A phenylalanine on a helix near the N-terminus of the target, a Trm112p-like protein from Tubulinosematidae, sits among leucines, isoleucines and a second phenylalanine in an oily patch bordered by charged residues. The binder is a 112-residue nanobody, numbered sequentially rather than by an antibody scheme. Structures and binding changes alike are computed, not measured, the changes reflecting how a structure predictor rates each variant's interface.

Target: MKPFLLQILRCNNCKKHSSLKLFPKKINKTEYEIDKLKLMPSKELIEELNETFQKFEGYVVPHSEIDSINEESLSLIKLLFCNEVEEGELKCRECDEVYFINEGIPSFIKNK

Starting nanobody: EVQLVESGGGLVQAGGSLRLSCVASGITVGSAILAWYRQPPGNERDWVATIYERRTIYADSVKGRFTVSRDNAKNTLYLQMNSLEPEDTATYYCWDFYNNIWGQGTLVTVSS

That phenylalanine is the target's F4. At each step, a script makes substitutions in the incumbent, the best nanobody so far.

## Step 1: Adding a hydroxyl

F97, in the binder's CDR3 loop, rests against target F4, I8, L39 and F81. What does F97->Y do?

Result: Predicted binding is essentially unchanged, and the incumbent stays. The tyrosine hydrogen-bonds to target Q7 but loses I8, perhaps an even trade.

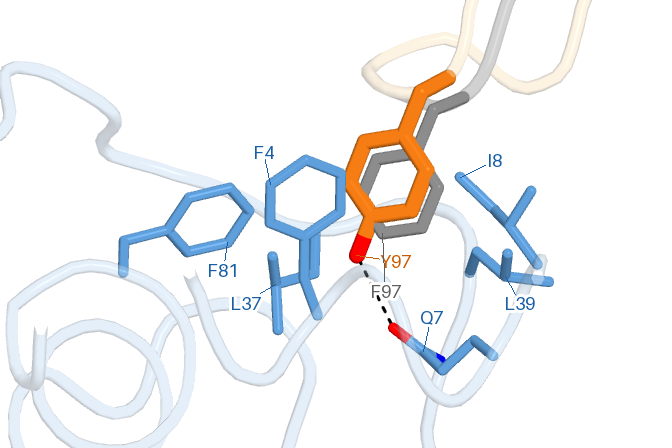
F97->Y among target F4, Q7, I8, L39 and F81, with the old side chain gray, the new orange and the target blue. Dashes in these pictures mark polar contacts in a single prediction; the discussion ignores those that don't recur across predictions.

## Step 2: Two CDR3 rings

The binder's W95 shares target I8 and L39 with F97. How does W95->Q with F97->S fare?

Result: The modelled interaction gets far weaker, and no reliable pose emerges. Smaller polar side chains probably cannot cover this oily surface, though neither substitution can be blamed alone.

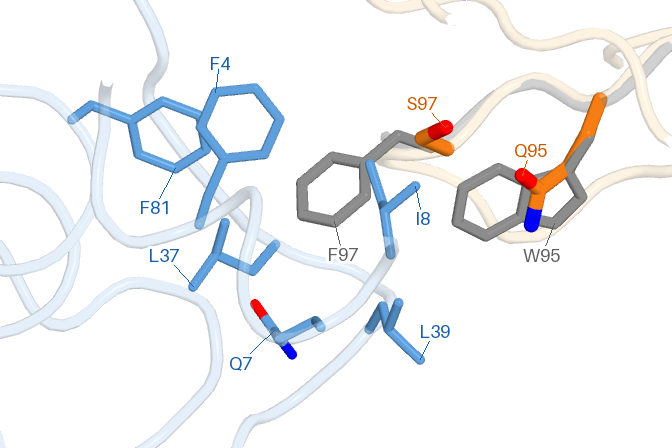
W95->Q and F97->S laid onto the earlier pose, near target F4, I8, L39 and F81.

## Step 3: Two aliphatic side chains

In CDR2, E53 forms a salt bridge with target K2 and touches Y32, while W95 covers target I8 and L39. What follows from E53->V and W95->L?

Result: Predicted affinity is much lower, and the binder cannot be placed with confidence. The lost charge, the lost ring or both may be responsible.

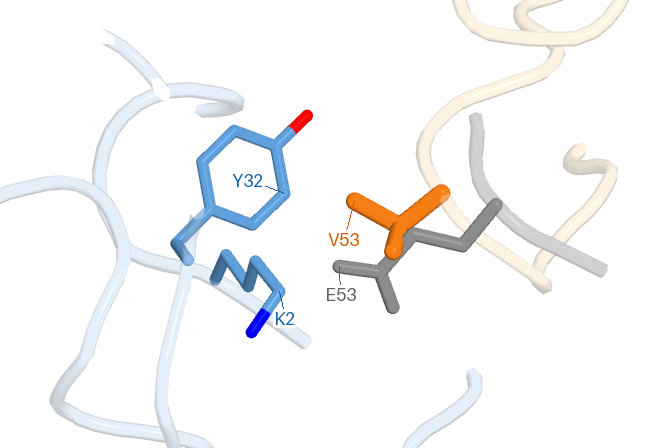
E53->V laid onto the earlier pose, beside target K2 and Y32.

## Step 4: Arginine in CDR2

The binder's Y52 lies against target K2, F4 and L5. What is the effect of Y52->R?

Result: The variant is far inferior by the score, its pose uncertain. Arginine likely fits poorly where a flat ring met oily side chains, and it brings positive charge toward K2.

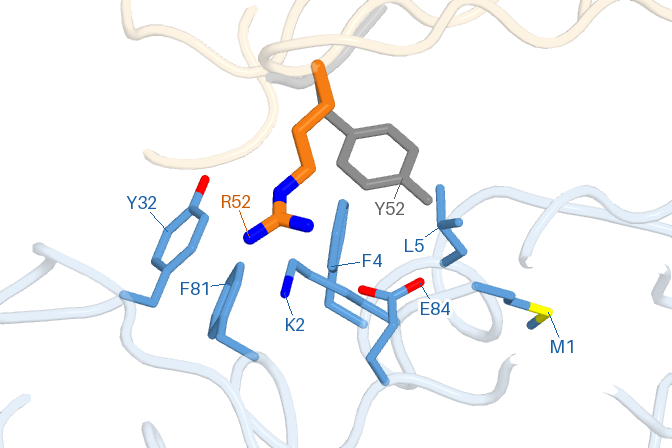
Y52->R laid onto the earlier pose, with target K2, F4 and L5.

## Step 5: Glycine and lysine

T50 in CDR2 grazes target L5 and I8. Y98 in CDR3 touches target I34 and makes a backbone-to-backbone hydrogen bond with K38. What happens with T50->G and Y98->K?

Result: Predicted binding is sharply reduced, with no trustworthy pose. Glycine may leave a cavity, or lysine may be repelled by target K36 and K38.

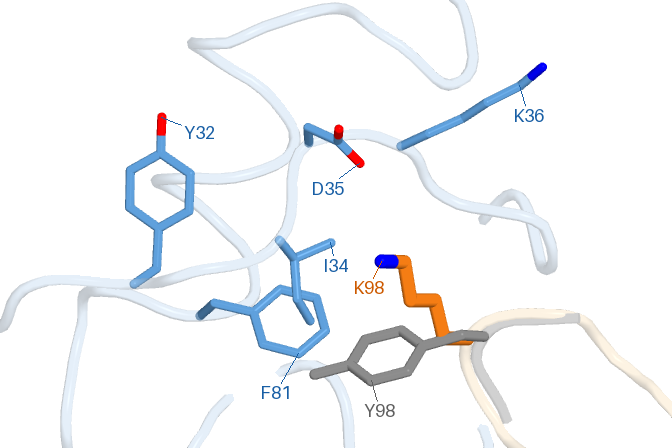
Y98->K near target Y32, I34 and K36.

## Step 6: Neighbors in CDR3

The binder's F97 sits on the patch around target F4, and Y98 meets target I34 and the K38 backbone. How do F97->Y and Y98->Q perform together?

Result: Predicted affinity is higher, and both substitutions enter the incumbent. Y97 hydrogen-bonds to Q7 while keeping all the phenylalanine's partners. Since F97->Y alone was neutral, glutamine seems to make the difference, at least beside Y97, although it simply repeats the contacts of Y98.

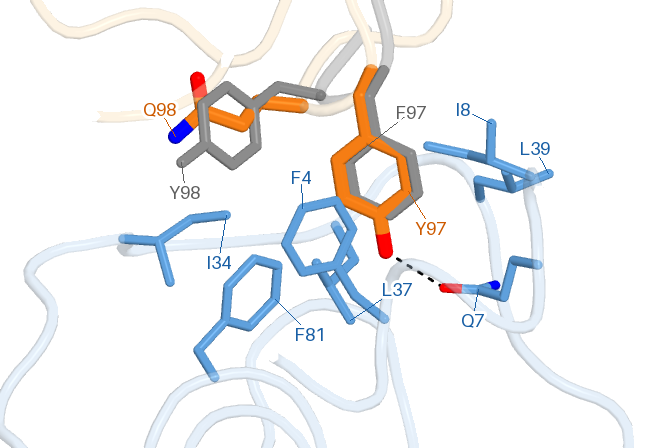
F97->Y and Y98->Q with target F4, Q7, I8, I34, L39 and F81.

## Step 7: Leucine and proline

I33 in CDR1 contacts target F4 and F81, and R55 in CDR2 pairs with target E84 and touches I105. What comes of I33->L and R55->P?

Result: The modelled interaction gets much weaker, leaving no dependable pose. Proline cannot form the salt bridge and may distort the loop, but leucine's different branching could also matter.

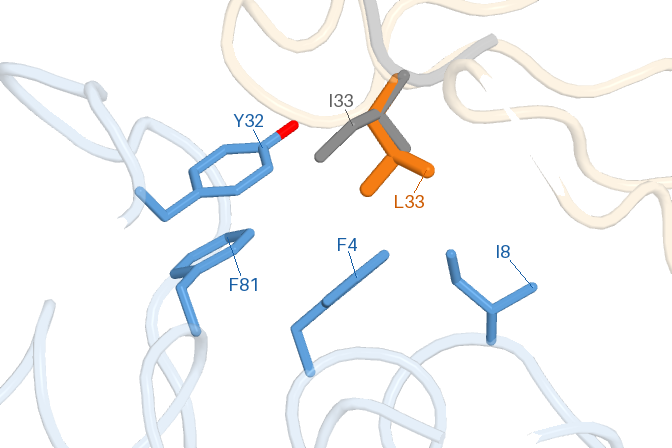
I33->L laid onto the earlier pose, near target F4 and F81.

## Step 8: Two aspartates

R54 in CDR2 has no lasting target contact, and N99 in CDR3 only brushes target K38. What do R54->D and N99->D change?

Result: Predicted binding is improved, and both are carried forward. Neither aspartate gains a contact, though the binder's R55 hydrogen-bonds to the target G104 backbone. Longer-range attraction to the target's lysines is a possible explanation.

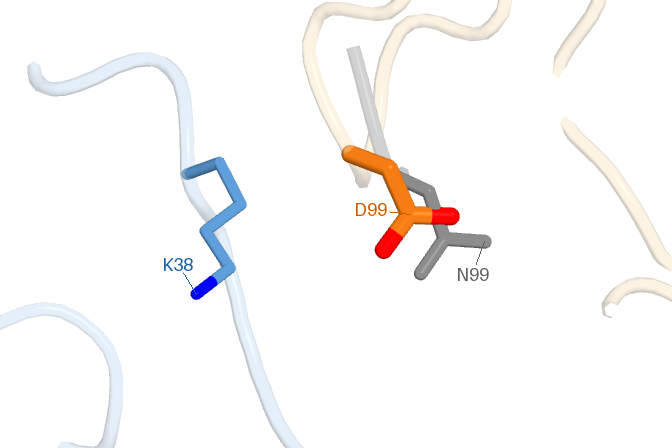
N99->D beside target K38.

## Step 9: Two leucines

The binder's Y97 now touches target F4, Q7, I8, L37, L39 and F81, while Q98 meets target I34 and K38. How does Y97->L with Q98->L compare?

Result: It is greatly inferior by the score. The binder shifts, and both leucines touch only I8. Oiliness without the matching shape seems insufficient.

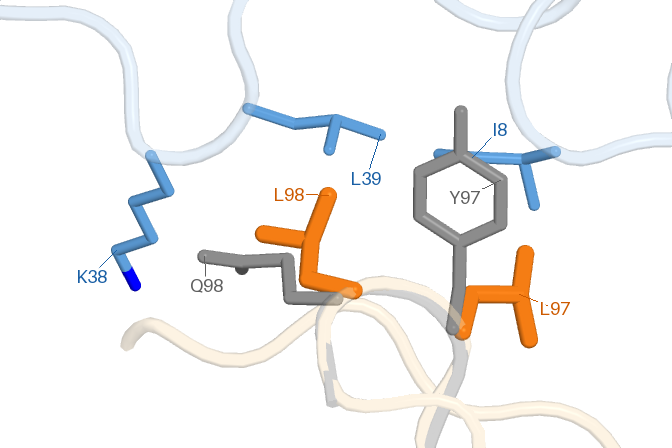
Y97->L and Q98->L near target I8, K38 and L39, with the old binder laid onto the new pose.

## Step 10: Methyl for hydroxyl

The binder's T50 makes only glancing contact with target L5 and I8. What does T50->V do?

Result: The modelled interaction gets stronger, and V50 joins the incumbent. Similar in size but wholly nonpolar, valine settles against both residues, which probably explains the gain. Elsewhere, Y97 loses I8, and the binder's framework E44 gains a salt bridge with target R10 and a hydrogen bond to H17.

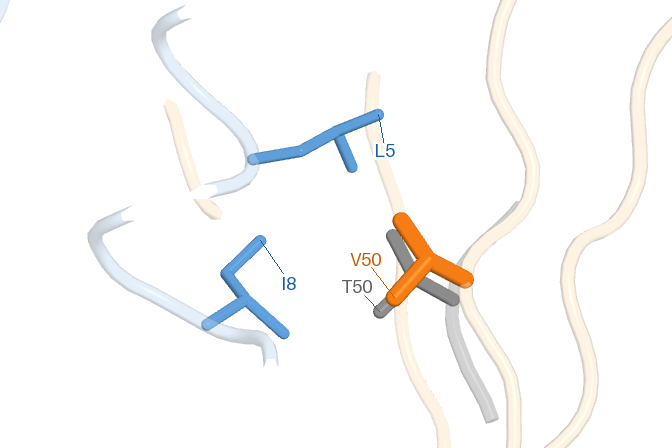
T50->V with target L5 and I8.

## Step 11: Isoleucine and aspartate

The binder's W95 covers target I8 and L39, and Q98 lies along target I34 and K38. What follows from W95->I and Q98->D?

Result: Predicted affinity falls steeply. I95 has no stable contact and D98 barely reaches its partners; a new salt bridge from binder D99 to K38 does not compensate. Tryptophan's reach may be needed, although it is never replaced alone.

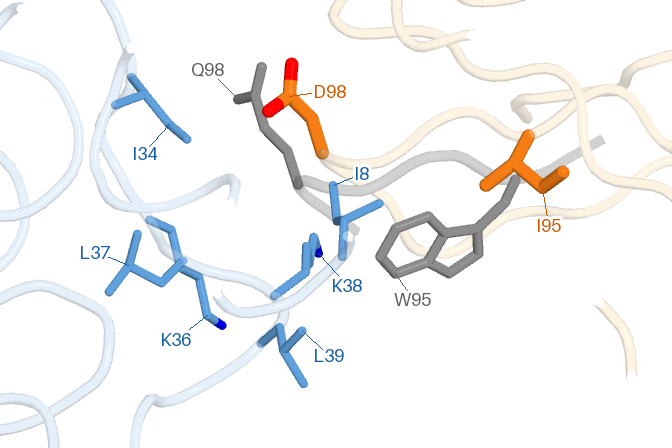
W95->I and Q98->D with target I8, I34, K38 and L39.

## Step 12: Tryptophan and leucine

The binder's Q98 meets target I34 and the K38 backbone, which D99 lies near with only a light touch on K38. How do Q98->W and D99->L fare?

Result: Predicted binding is reduced. W98 spreads over target Y32, I34, K36, L37 and F81, but the backbone hydrogen bond disappears, and L99 offers K38 no charge. Either loss could outweigh the added packing.

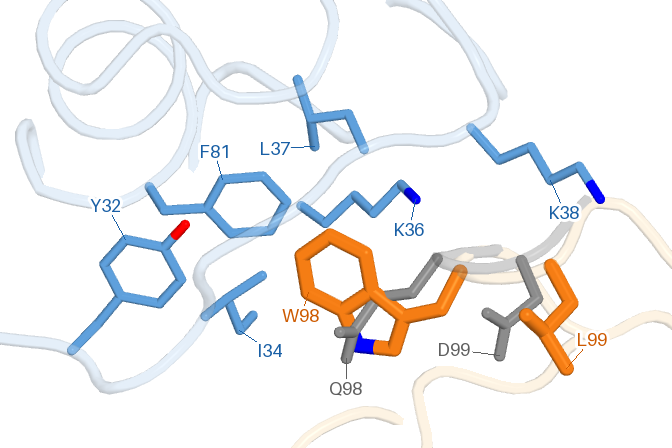
Q98->W and D99->L with target Y32, I34, K36, K38 and F81.

## Step 13: Asparagine and methionine

The binder's Y97 spans target F4, Q7, L37, L39 and F81, and N100 in CDR3 leans on target K38 and L39. What happens with Y97->N and N100->M?

Result: The modelled interaction gets far weaker. M100 keeps the same partners, while N97 merely skims the patch and binder V50, Y52 and W95 each lose a contact. The missing ring is the likelier cause.

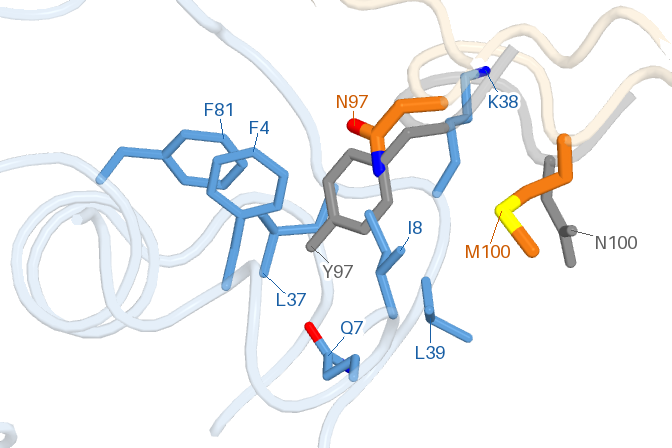
Y97->N and N100->M with target F4, K38, L39 and F81.

## Step 14: Serine and lysine

The binder's Y97 sits on the oily patch, hydrogen-bonded to target Q7, and D99 grazes target K38. What is the effect of Y97->S and D99->K?

Result: Predicted affinity is much lower. S97 retains only F4, binder V50 leaves L5 and I8, and K99 puts a like charge near K38. Lost packing and repulsion may both contribute.

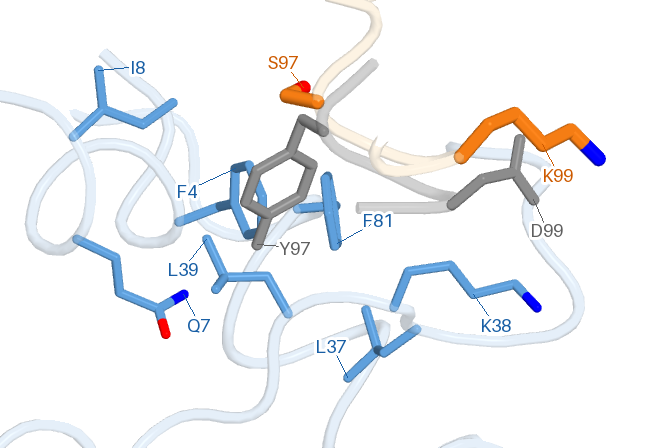
Y97->S and D99->K with target F4, Q7, K38 and F81.

## Step 15: Leucine in CDR2

The binder's Y52 rests on target K2, F4 and L5. How does Y52->L compare?

Result: By the score, it is far inferior. The pose moves, and L52 holds no consistent contact. With arginine also faring badly, the ring's shape appears to matter beyond its oiliness.

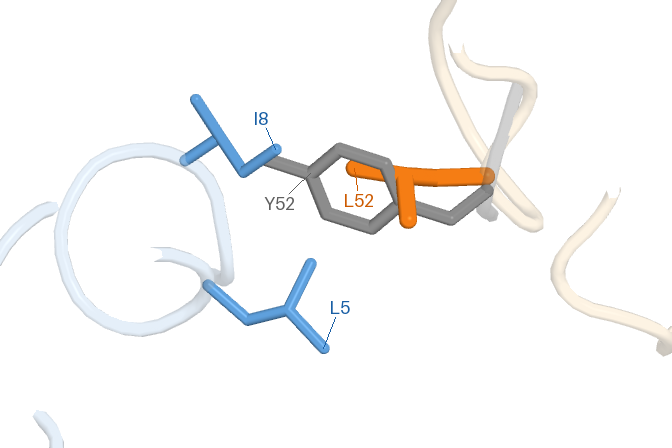
Y52->L near target L5 and I8, with the old binder laid onto the new pose.

## Step 16: Threonine and serine

The binder's Y52 touches target K2, F4 and L5, and R55 reaches target E84 and I105. What comes of Y52->T and R55->S?

Result: The modelled interaction gets weaker. T52 keeps only F4 and S55 loses its partners, while binder D54 gains a salt bridge with K2. That bridge might cushion the loss, but the contacts do not settle why it is milder than with Y52->L.

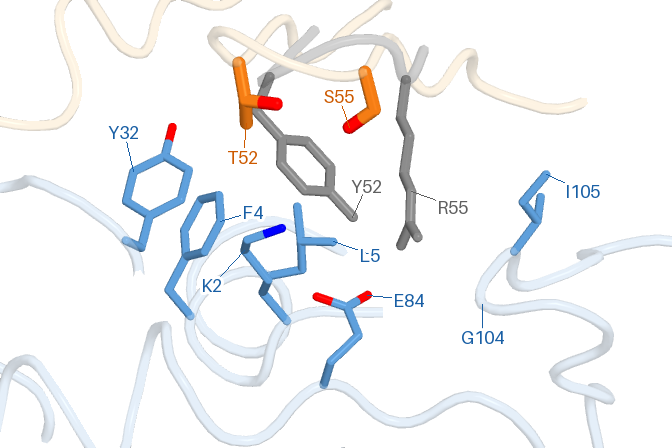
Y52->T and R55->S with target K2, F4, L5, E84 and I105.

## Step 17: A flexible side chain

The binder's Y97 contacts target F4, L37, L39 and F81 and hydrogen-bonds to Q7. What does Y97->M do?

Result: Predicted binding is reduced. Methionine still touches F4, Q7 and L39 but gives up L37, F81 and the hydrogen bond, suggesting that a slender chain only partly replaces a broad ring.

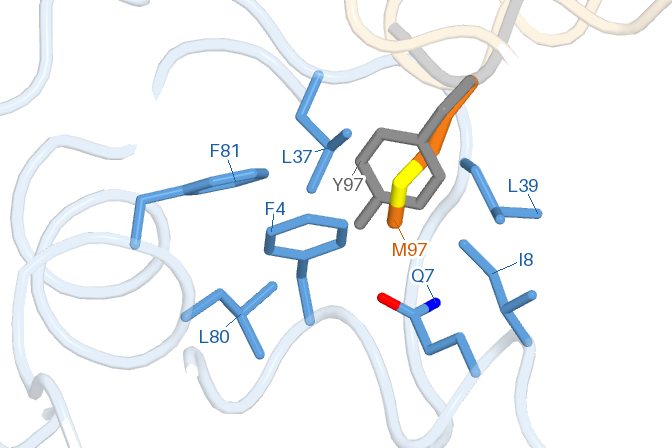
Y97->M with target F4, Q7, L37, L39 and F81.

## Step 18: Reversing a charge

The binder's D54 makes no persistent contact with the target. What happens with D54->R?

Result: Predicted affinity is about the same, and the incumbent keeps D54. Arginine finds no steady partner either. This suggests that the gain in step 8 came mainly from N99->D.

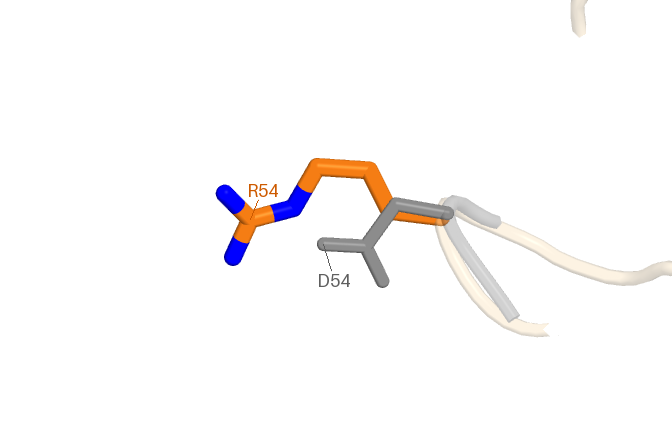
D54->R, with no target residue close enough to be drawn.

## What the target wants

The best design is the incumbent from step 10, carrying T50->V, R54->D, F97->Y, Y98->Q and N99->D. Its interface is confidently modelled, and its predicted binding is far stronger than at the start.

Final nanobody: EVQLVESGGGLVQAGGSLRLSCVASGITVGSAILAWYRQPPGNERDWVAVIYEDRTIYADSVKGRFTVSRDNAKNTLYLQMNSLEPEDTATYYCWDYQDNIWGQGTLVTVSS

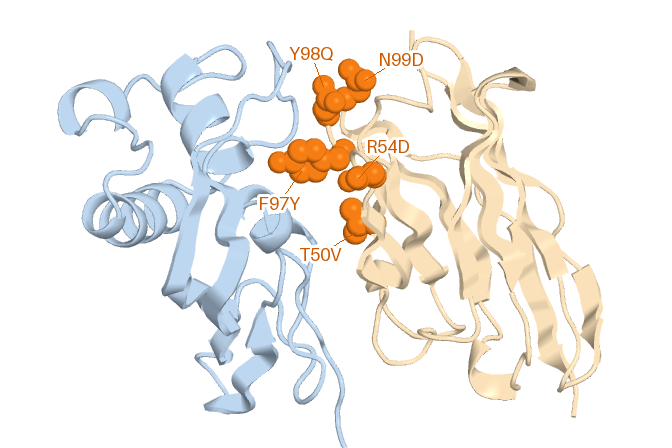
The final complex, with the target pale blue, the binder pale orange and side chains that differ from the start as orange spheres.

The predictions favor aromatic rings over the target's oily patch: binder Y52 on K2, F4 and L5, and tyrosine or phenylalanine at 97 on F4, L39 and F81. They also support W95 on I8 and L39, though only through paired substitutions. A small nonpolar valine at 50 suits target L5 and I8.

At the rim, they favor binder Q98, with its backbone hydrogen bond to target K38, and probably an acid at 99, while position 54 accepts either charge. The final model also has binder E44 and D46 paired with target R10, R55 paired with target E84, and framework W47 on target I8, L9 and F108, none of them tested singly.

The predictions argue against replacing the rings at 52, 95 and 97 with aliphatic or small polar side chains, against arginine at 52 and, more tentatively, against lysine at 98 or 99.